# Mutating a minibinder against a Gelidibacter ArsR family regulator

The starting design is an 85-residue, three-helix minibinder set against an ArsR family transcriptional regulator from Gelidibacter. All structures and binding outcomes here are computed predictions, and none comes from an assay.

Target: MVSKIRNDKEHLVERLGVFMEKQEQLAPMAARILSYIILTGKSGTTFEDLVRDLRASKSTISTHLNHLADLKRILYFTKTGDRKKYYTINEDSILQSIDALTESWIFQKELHLEIREYKEKTNQINSNYASKFNLDFHDNYIEFLDEVTKSVSTLKSKILEKNTKL

Starting design: MNDIEEDLEEQLDFFEELEEEIEEEEDDEEGFFLVRLAKVMKKFLRGLLKELDDDEDDDEDEEFLEEAKKNFKNILFLAIMLINR

Predicted structure:
Amino acid sequence: MVSKIRNDKEHLVERLGVFMEKQEQLAPMAARILSYIILTGKSGTTFEDLVRDLRASKSTISTHLNHLADLKRILYFTKTGDRKKYYTINEDSILQSIDALTESWIFQKELHLEIREYKEKTNQINSNYASKFNLDFHDNYIEFLDEVTKSVSTLKSKILEKNTKL
Amino acid sequence: MNDIEEDLEEQLDFFEELEEEIEEEEDDEEGFFLVRLAKVMKKFLRGLLKELDDDEDDDEDEEFLEEAKKNFKNILFLAIMLINR
């Protein structure tokens, strides 16, 4: 029945947690809490869910939840007639990640343009064919960086458009 | 070089496992867009890695391969953050 889905979720929480620990430089438990919240989605994760399913002390879960909230990675909402907090991902954190990644790609493109210019000028001075730099990688990578930057900018616009439609 | 390629393959295997579990949810077009982009990026990066192995400077190749791998991880991160949004 639901046992297979819960086992799959438990496995994914661990795998995604390891990824998030390295990618976001989070403590191991904080990464697993974040991963659990991501996989639960908009319905929200309760404190009791985390204590039960991550098999950690209440104090440990509370400490890492407060840390993630202080980092503005998570928010919570409440439901009518229910006193529990339901944690979800803070969507502003996603937009900030998009902006940071876009800035990084623009910087990488500028660096590759400078390196390509240097290599091109060096090739003009060096008349030995065997020792000339190949420029193809830089040309291909610059094109790739342009494409992903445009794609993520389009995605950002779609996210912002949805957020303004209430 | 082999270490970078091996690490990339492990992350691609993880991504494929995650995609199978999450695609059954069916409700996030933004997550599916990023998943498709990551698949295109995976194919592109594997092509670049093979081109660089043959004739390029070793130190420069390794640095650029690490840069490309980091970009793939960052796209994966965005896809993951958006899947159940």

Binder helix 3 runs along a largely hydrophobic target surface that includes F19, I98, W105 and Y141. Helix 2 follows the target helix from F137 to K162, and helix 1 lies near target R15 and F19.

Each trial mutates the parent, meaning the best design so far. Mutated residues belong to the binder, and the partners they contact belong to the target.

## 1. L37→I + E67→V

L37, in helix 2, packs against target V148. E67, in helix 3, touches Q108 and Y141 and hydrogen-bonds to H112. When both mutations enter the parent, predicted binding is greatly weakened, and they are dropped.

No reliable complex emerges. Valine cannot make glutamate's hydrogen bond, a plausible cause, although the pair is not separated.

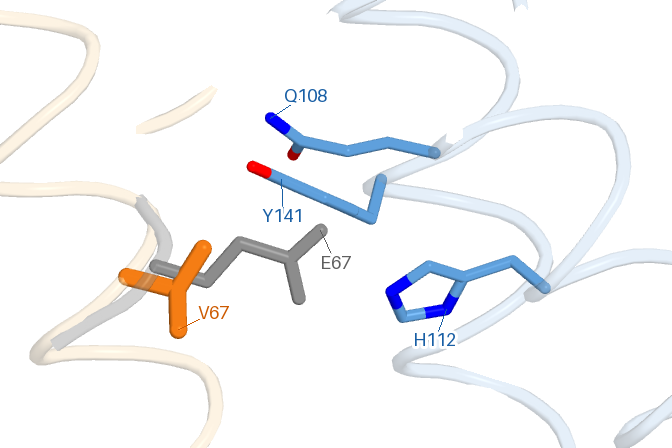
E67→V beside target Q108, H112 and Y141, with the old side chain gray, the new one orange and target residues blue. Each close-up shows one of several predicted models, with close polar atoms joined by dashes; the description keeps to bonds found in a majority of the models.

## 2. F33→V + K70→H + F77→I

F33, in helix 2, rests on target S151. In helix 3, K70 has no stable partner, and F77 covers F19, M20, Q23 and E24. Swapping in all three gives a stronger predicted binder, which becomes the parent.

V33 reaches L155 as well as S151, H70 hydrogen-bonds to Q23, and I77 keeps M20 and Q23. Smaller side chains may let the helices seat better, but no mutation can be credited alone.

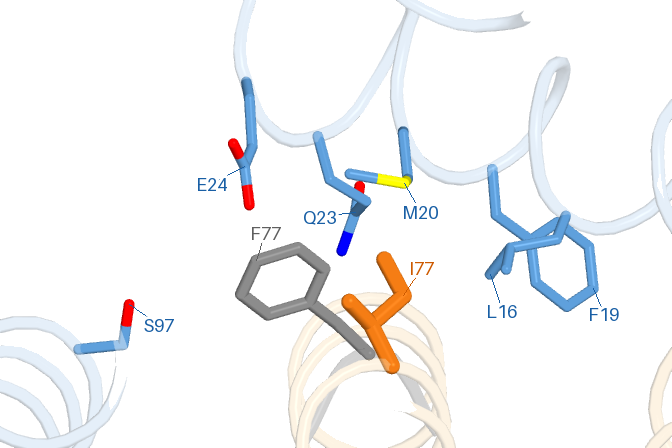
F77→I with target F19, M20, Q23 and E24.

## 3. F44→I + I80→E

F44, in helix 2, lies against target N140, Y141 and F144, and I80, in helix 3, against L16. The pair places far below the parent in predicted binding and is discarded.

The binder has no dependable placement. Removing a ring from an aromatic patch and putting a charge beside leucine could each be costly.

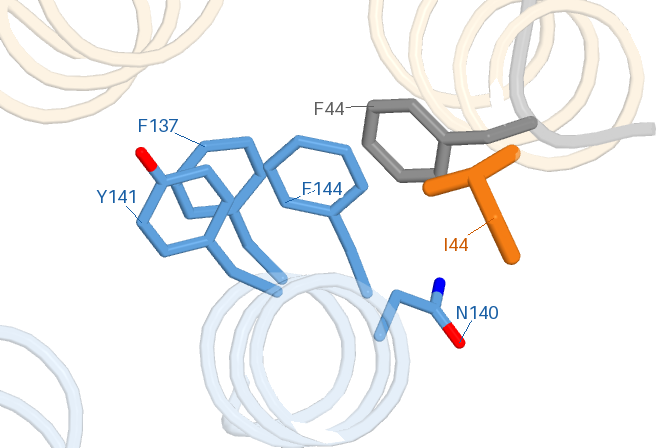
F44→I with target F137, N140, Y141 and F144.

## 4. R85→K

The C-terminal R85 forms a salt bridge with target E91, touches I94 and sits near the like charge of K162. The predicted verdict on lysine is an impaired binder, so arginine stays.

K85 keeps only I94, and binder N71 loses its hydrogen bond to target W105. Charge alone seems insufficient: arginine's longer reach and broad guanidinium group may suit E91 better.

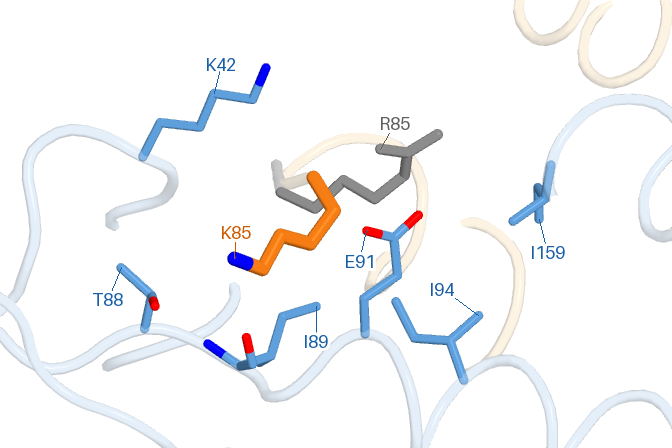
R85→K with target K42, E91, I94 and I159.

## 5. F14→Y + H70→L + I77→V

F14, in helix 1, touches target L12, R15 and F19. H70 hydrogen-bonds to Q23, and I77 contacts M20 and Q23. Together the mutations likely leave the modelled binding neither tighter nor looser, and the parent stands.

Y14 hydrogen-bonds to R15, L70 only grazes Q23, and V77 meets F19 and M20. Either the hydrogen bonds of H70 are dispensable or the other changes compensate.

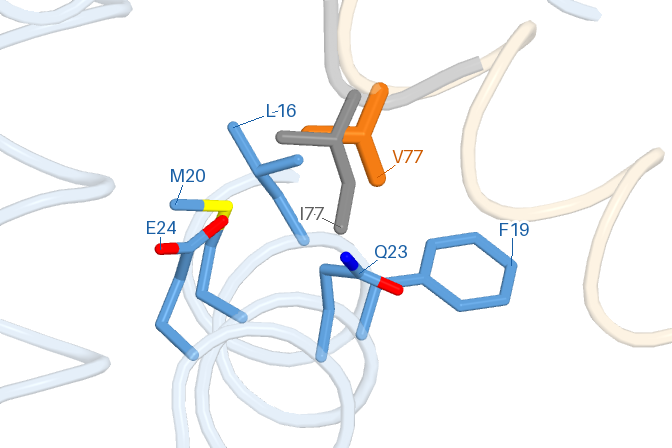
I77→V with target F19, M20 and Q23.

## 6. E60→S + F64→W + F72→E

Loop residue E60 pairs with target K119. In helix 3, F64 sits among H112, I115, F137 and H138, and F72 meets F144. The predicted effect is a much looser hold, and the set is rejected.

No convincing complex forms. Tryptophan may crowd the site, glutamate is a poor partner for F144, and serine gives up a salt bridge; any could contribute.

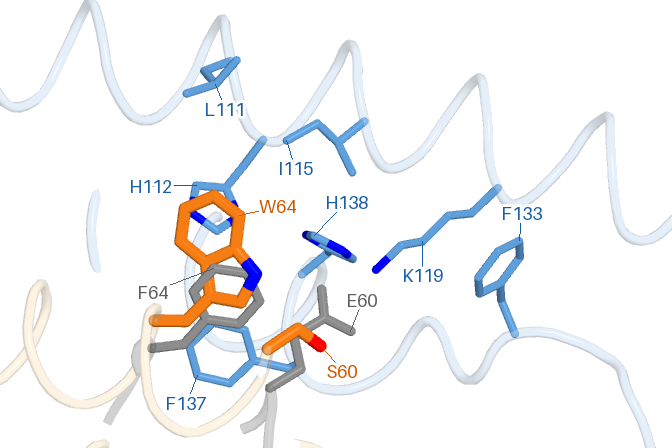
F64→W and E60→S with target H112, I115, K119, F137 and H138.

## 7. F64→T + R85→M

F64 occupies the target site around H112 and F137, while R85 bridges to E91. With both replaced, predicted binding is sharply weakened, and neither mutation is kept.

The binder finds no well-defined position. Threonine probably underfills the site and methionine cannot form a salt bridge, so both ends of helix 3 may lose support.

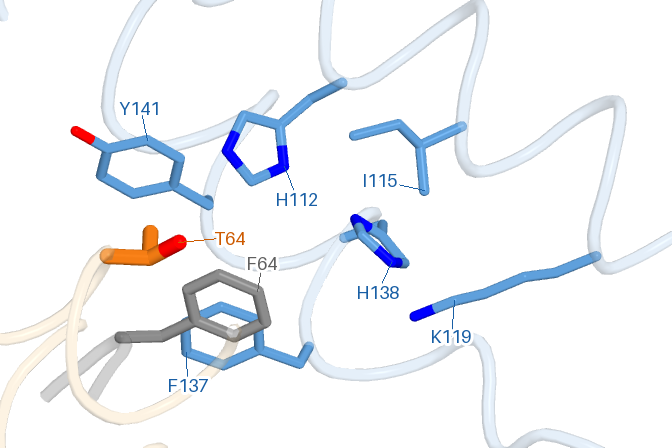
F64→T with target H112, I115, F137 and H138.

## 8. V40→I + N74→D

V40, in helix 2, contacts target F144 and E147. N74, in helix 3, hydrogen-bonds to Q23 and touches L101. Swapping in the pair is predicted to strengthen binding, and both are carried forward.

I40 keeps the same partners, as does D74, which also packs against Q23. Isoleucine may fill space better and aspartate may accept a stronger hydrogen bond, but such similar contacts explain little.

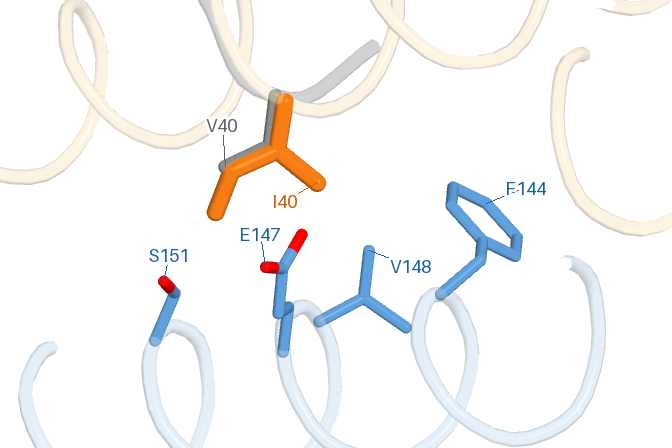
V40→I with target F144, E147, V148 and S151.

## 9. E17→S + E60→W + E67→I

E17, in helix 1, has no lasting contact, and E60 pairs with target K119. E67 packs against Q108 and Y141 and hydrogen-bonds to H112 and Y141. This variant's predicted binding falls below the parent's, and it is set aside.

S17 and W60 find no steady partner, and I67 just brushes Q108. Lost polar pairing is the likely cost, consistent with trial 1, though position 67 is again not isolated.

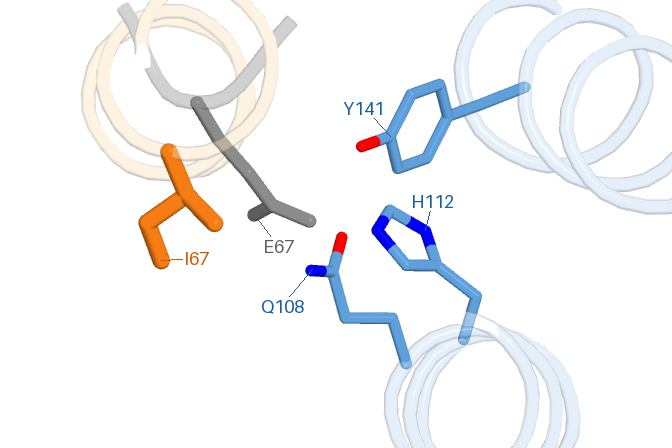
E67→I with target Q108, H112 and Y141.

## 10. G47→Q

G47, in helix 2, makes no consistent target contact. The predicted verdict on glutamine is an improved binder, which becomes the parent.

Q47 packs against target N140, and nearby binder K43 gains a salt bridge to E143. Helix 1 also shifts its contacts toward the target's N terminus. Glutamine probably helps by reaching a polar neighbor and by favoring a helix more than glycine does.

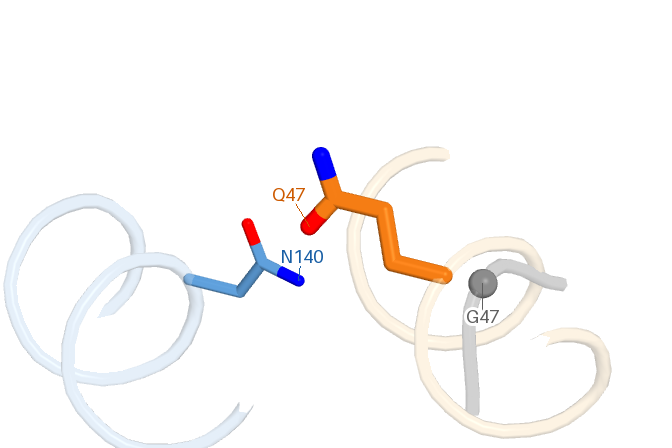
G47→Q with target N140.

## 11. F44→M + F72→Y

F44 contacts target N140, Y141 and F144, and F72 also meets F144. These mutations likely make a far looser binder in the prediction, and both are dropped.

M44 keeps the same partners, but Y72 loses steady contact. The added hydroxyl may be unwelcome here, or flexible methionine may pack less firmly than a flat ring.

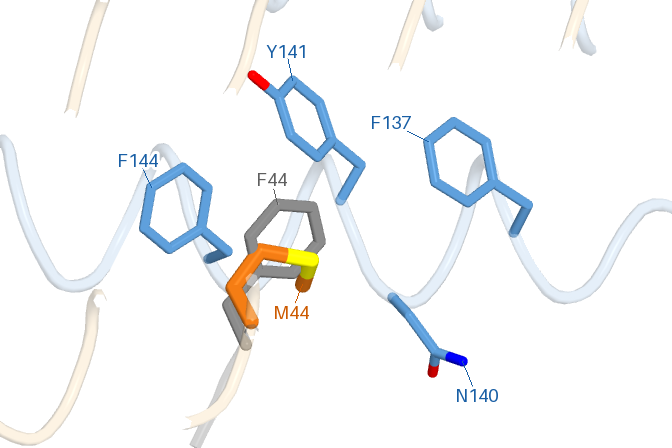
F44→M with target F137, N140, Y141 and F144.

## 12. R85→E

R85 packs against and forms a salt bridge with target E91, close to K162. Reversing its charge makes the computed hold much looser, so arginine remains.

E85 touches K42 instead, and the bridge is gone. Repulsion from E91 would explain why glutamate fares worse than lysine did.

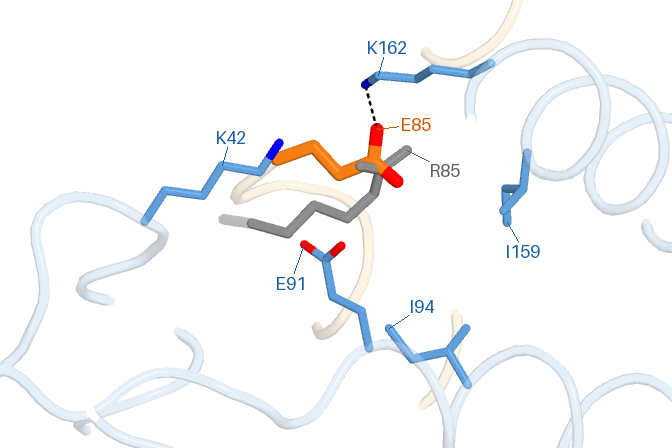
R85→E with target K42, E91, I94 and K162.

## 13. F14→M + E30→I

F14 now touches target M1, and E30, in helix 2, lies against L155. When both mutations are introduced, predicted binding improves, giving a new parent.

M14 only skims R15, while I30 packs against K158 and I159. Binder L34 and L82 gain contacts with target L155 and I159, respectively. Better nonpolar packing here is a plausible reason, though M14 may contribute.

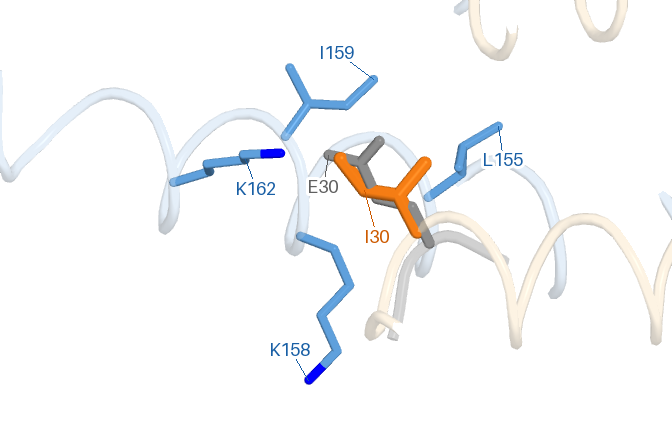
E30→I with target L155, K158, I159 and K162.

## 14. F44→L + E51→L + F64→D

F44 spans target N140, Y141 and F144, and F64 sits among H112, I115, F137 and H138. E51, in helix 2, hydrogen-bonds to N140 near the like-charged D136. Swapping in all three leaves a far weaker predicted binder, which is discarded.

L44 loses N140, L51 hardly reaches F137, and D64 retains only F137. A small, charged residue in place of F64's ring is a likely cause, but the other losses may add to it.

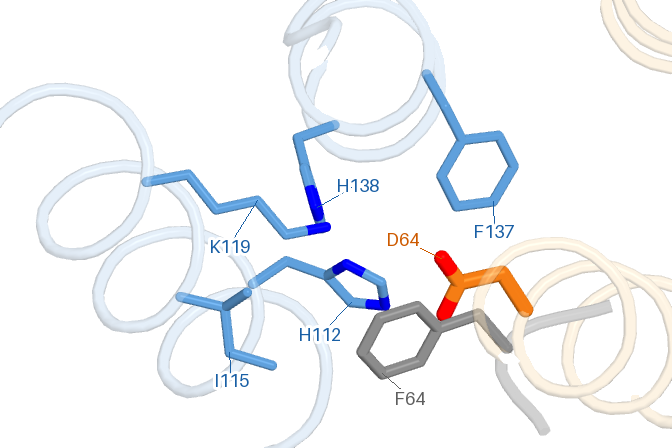
F64→D with target H112, I115, F137 and H138.

## 15. E29→V + K73→A + L78→F

E29, in helix 2, bridges to target K158 near E161. In helix 3, K73 touches F19 and Q23, and L78 touches I98. The variant places about level with the parent in predicted binding and is not adopted.

F78 spreads across I94, S97, I98, L101 and L155, and A73 keeps its partners. V29 still touches K158 without the salt bridge, and binder I30 loses its contacts. Gains and losses may cancel.

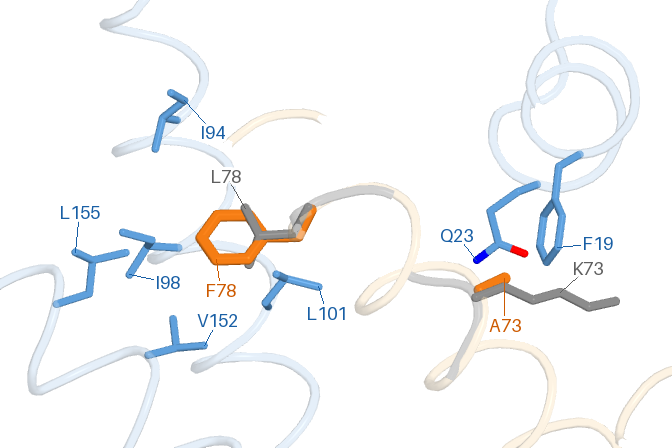
L78→F and K73→A with target F19, Q23, I94, I98, L101 and L155.

## 16. D13→E + L37→I + L82→V

D13, in helix 1, has no regular partner. L37 contacts target V148, and L82, in helix 3, meets I94, L155 and I159. The predicted verdict is an improved binder, and all three are kept.

E13 remains unengaged, I37 moves to S151 and V152, and V82 keeps L155 and I159. Binder R36 gains a hydrogen bond to target S151, suggesting a better-seated helix 2. L37→I is tolerated here, which points toward E67→V as the problem in trial 1, although the parents differ.

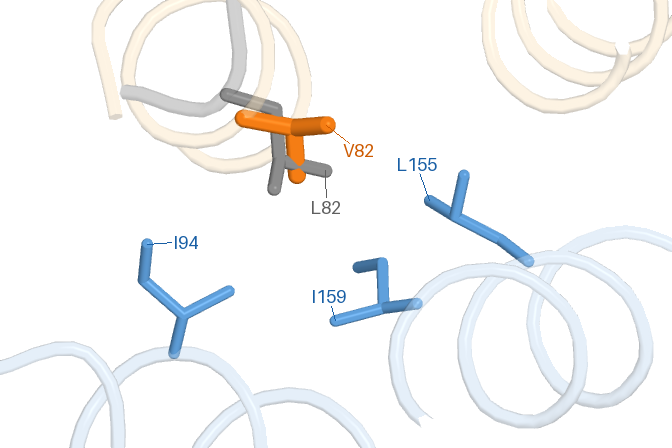
L82→V with target I94, L155 and I159.

## The resulting design

The trial 16 variant is the best overall, with a confidently modelled interface and predicted binding far better than at the start. It combines the mutations from trials 2, 8, 10, 13 and 16.

Final design: MNDIEEDLEEQLEMFEELEEEIEEEEDDEIGFVLVRIAKIMKKFLRQLLKELDDDEDDDEDEEFLEEAKHNFKDILILAIMVINR

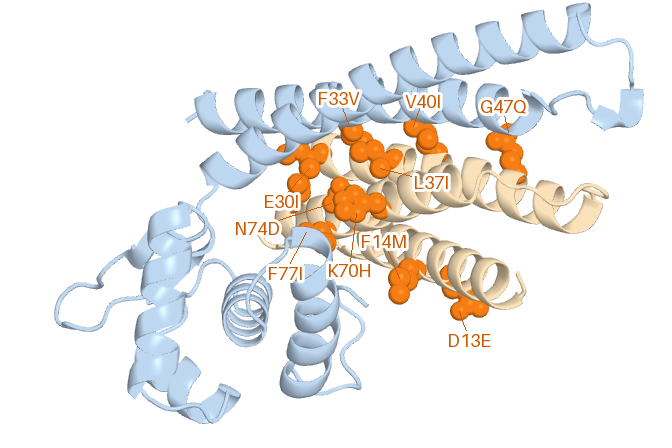
The final complex, with the target pale blue, the binder pale orange and side chains that differ from the start as orange spheres.

## What the predictions favor

Helices 2 and 3 carry the interface. The predictions favor phenylalanine at binder positions 44, 64 and 72, facing the target's aromatic stretch from F137 to F144. Every variant replacing one fares far worse, though always alongside other mutations. Aliphatic side chains suit binder positions 30, 33, 37, 40, 77, 80 and 82, while position 78 tolerates leucine or phenylalanine.

Among polar binder residues, the predictions favor E67 and N71 hydrogen-bonding around target W105, Q108, H112 and Y141, D74 beside target Q23, and Q47 beside target N140. Arginine is preferred to lysine or glutamate at position 85, although its bridge to target E91 does not appear in the final model.

The changes to avoid are charges facing hydrophobic patches, loss of the three phenylalanines, nonpolar residues at position 67 and an acidic side chain at position 85.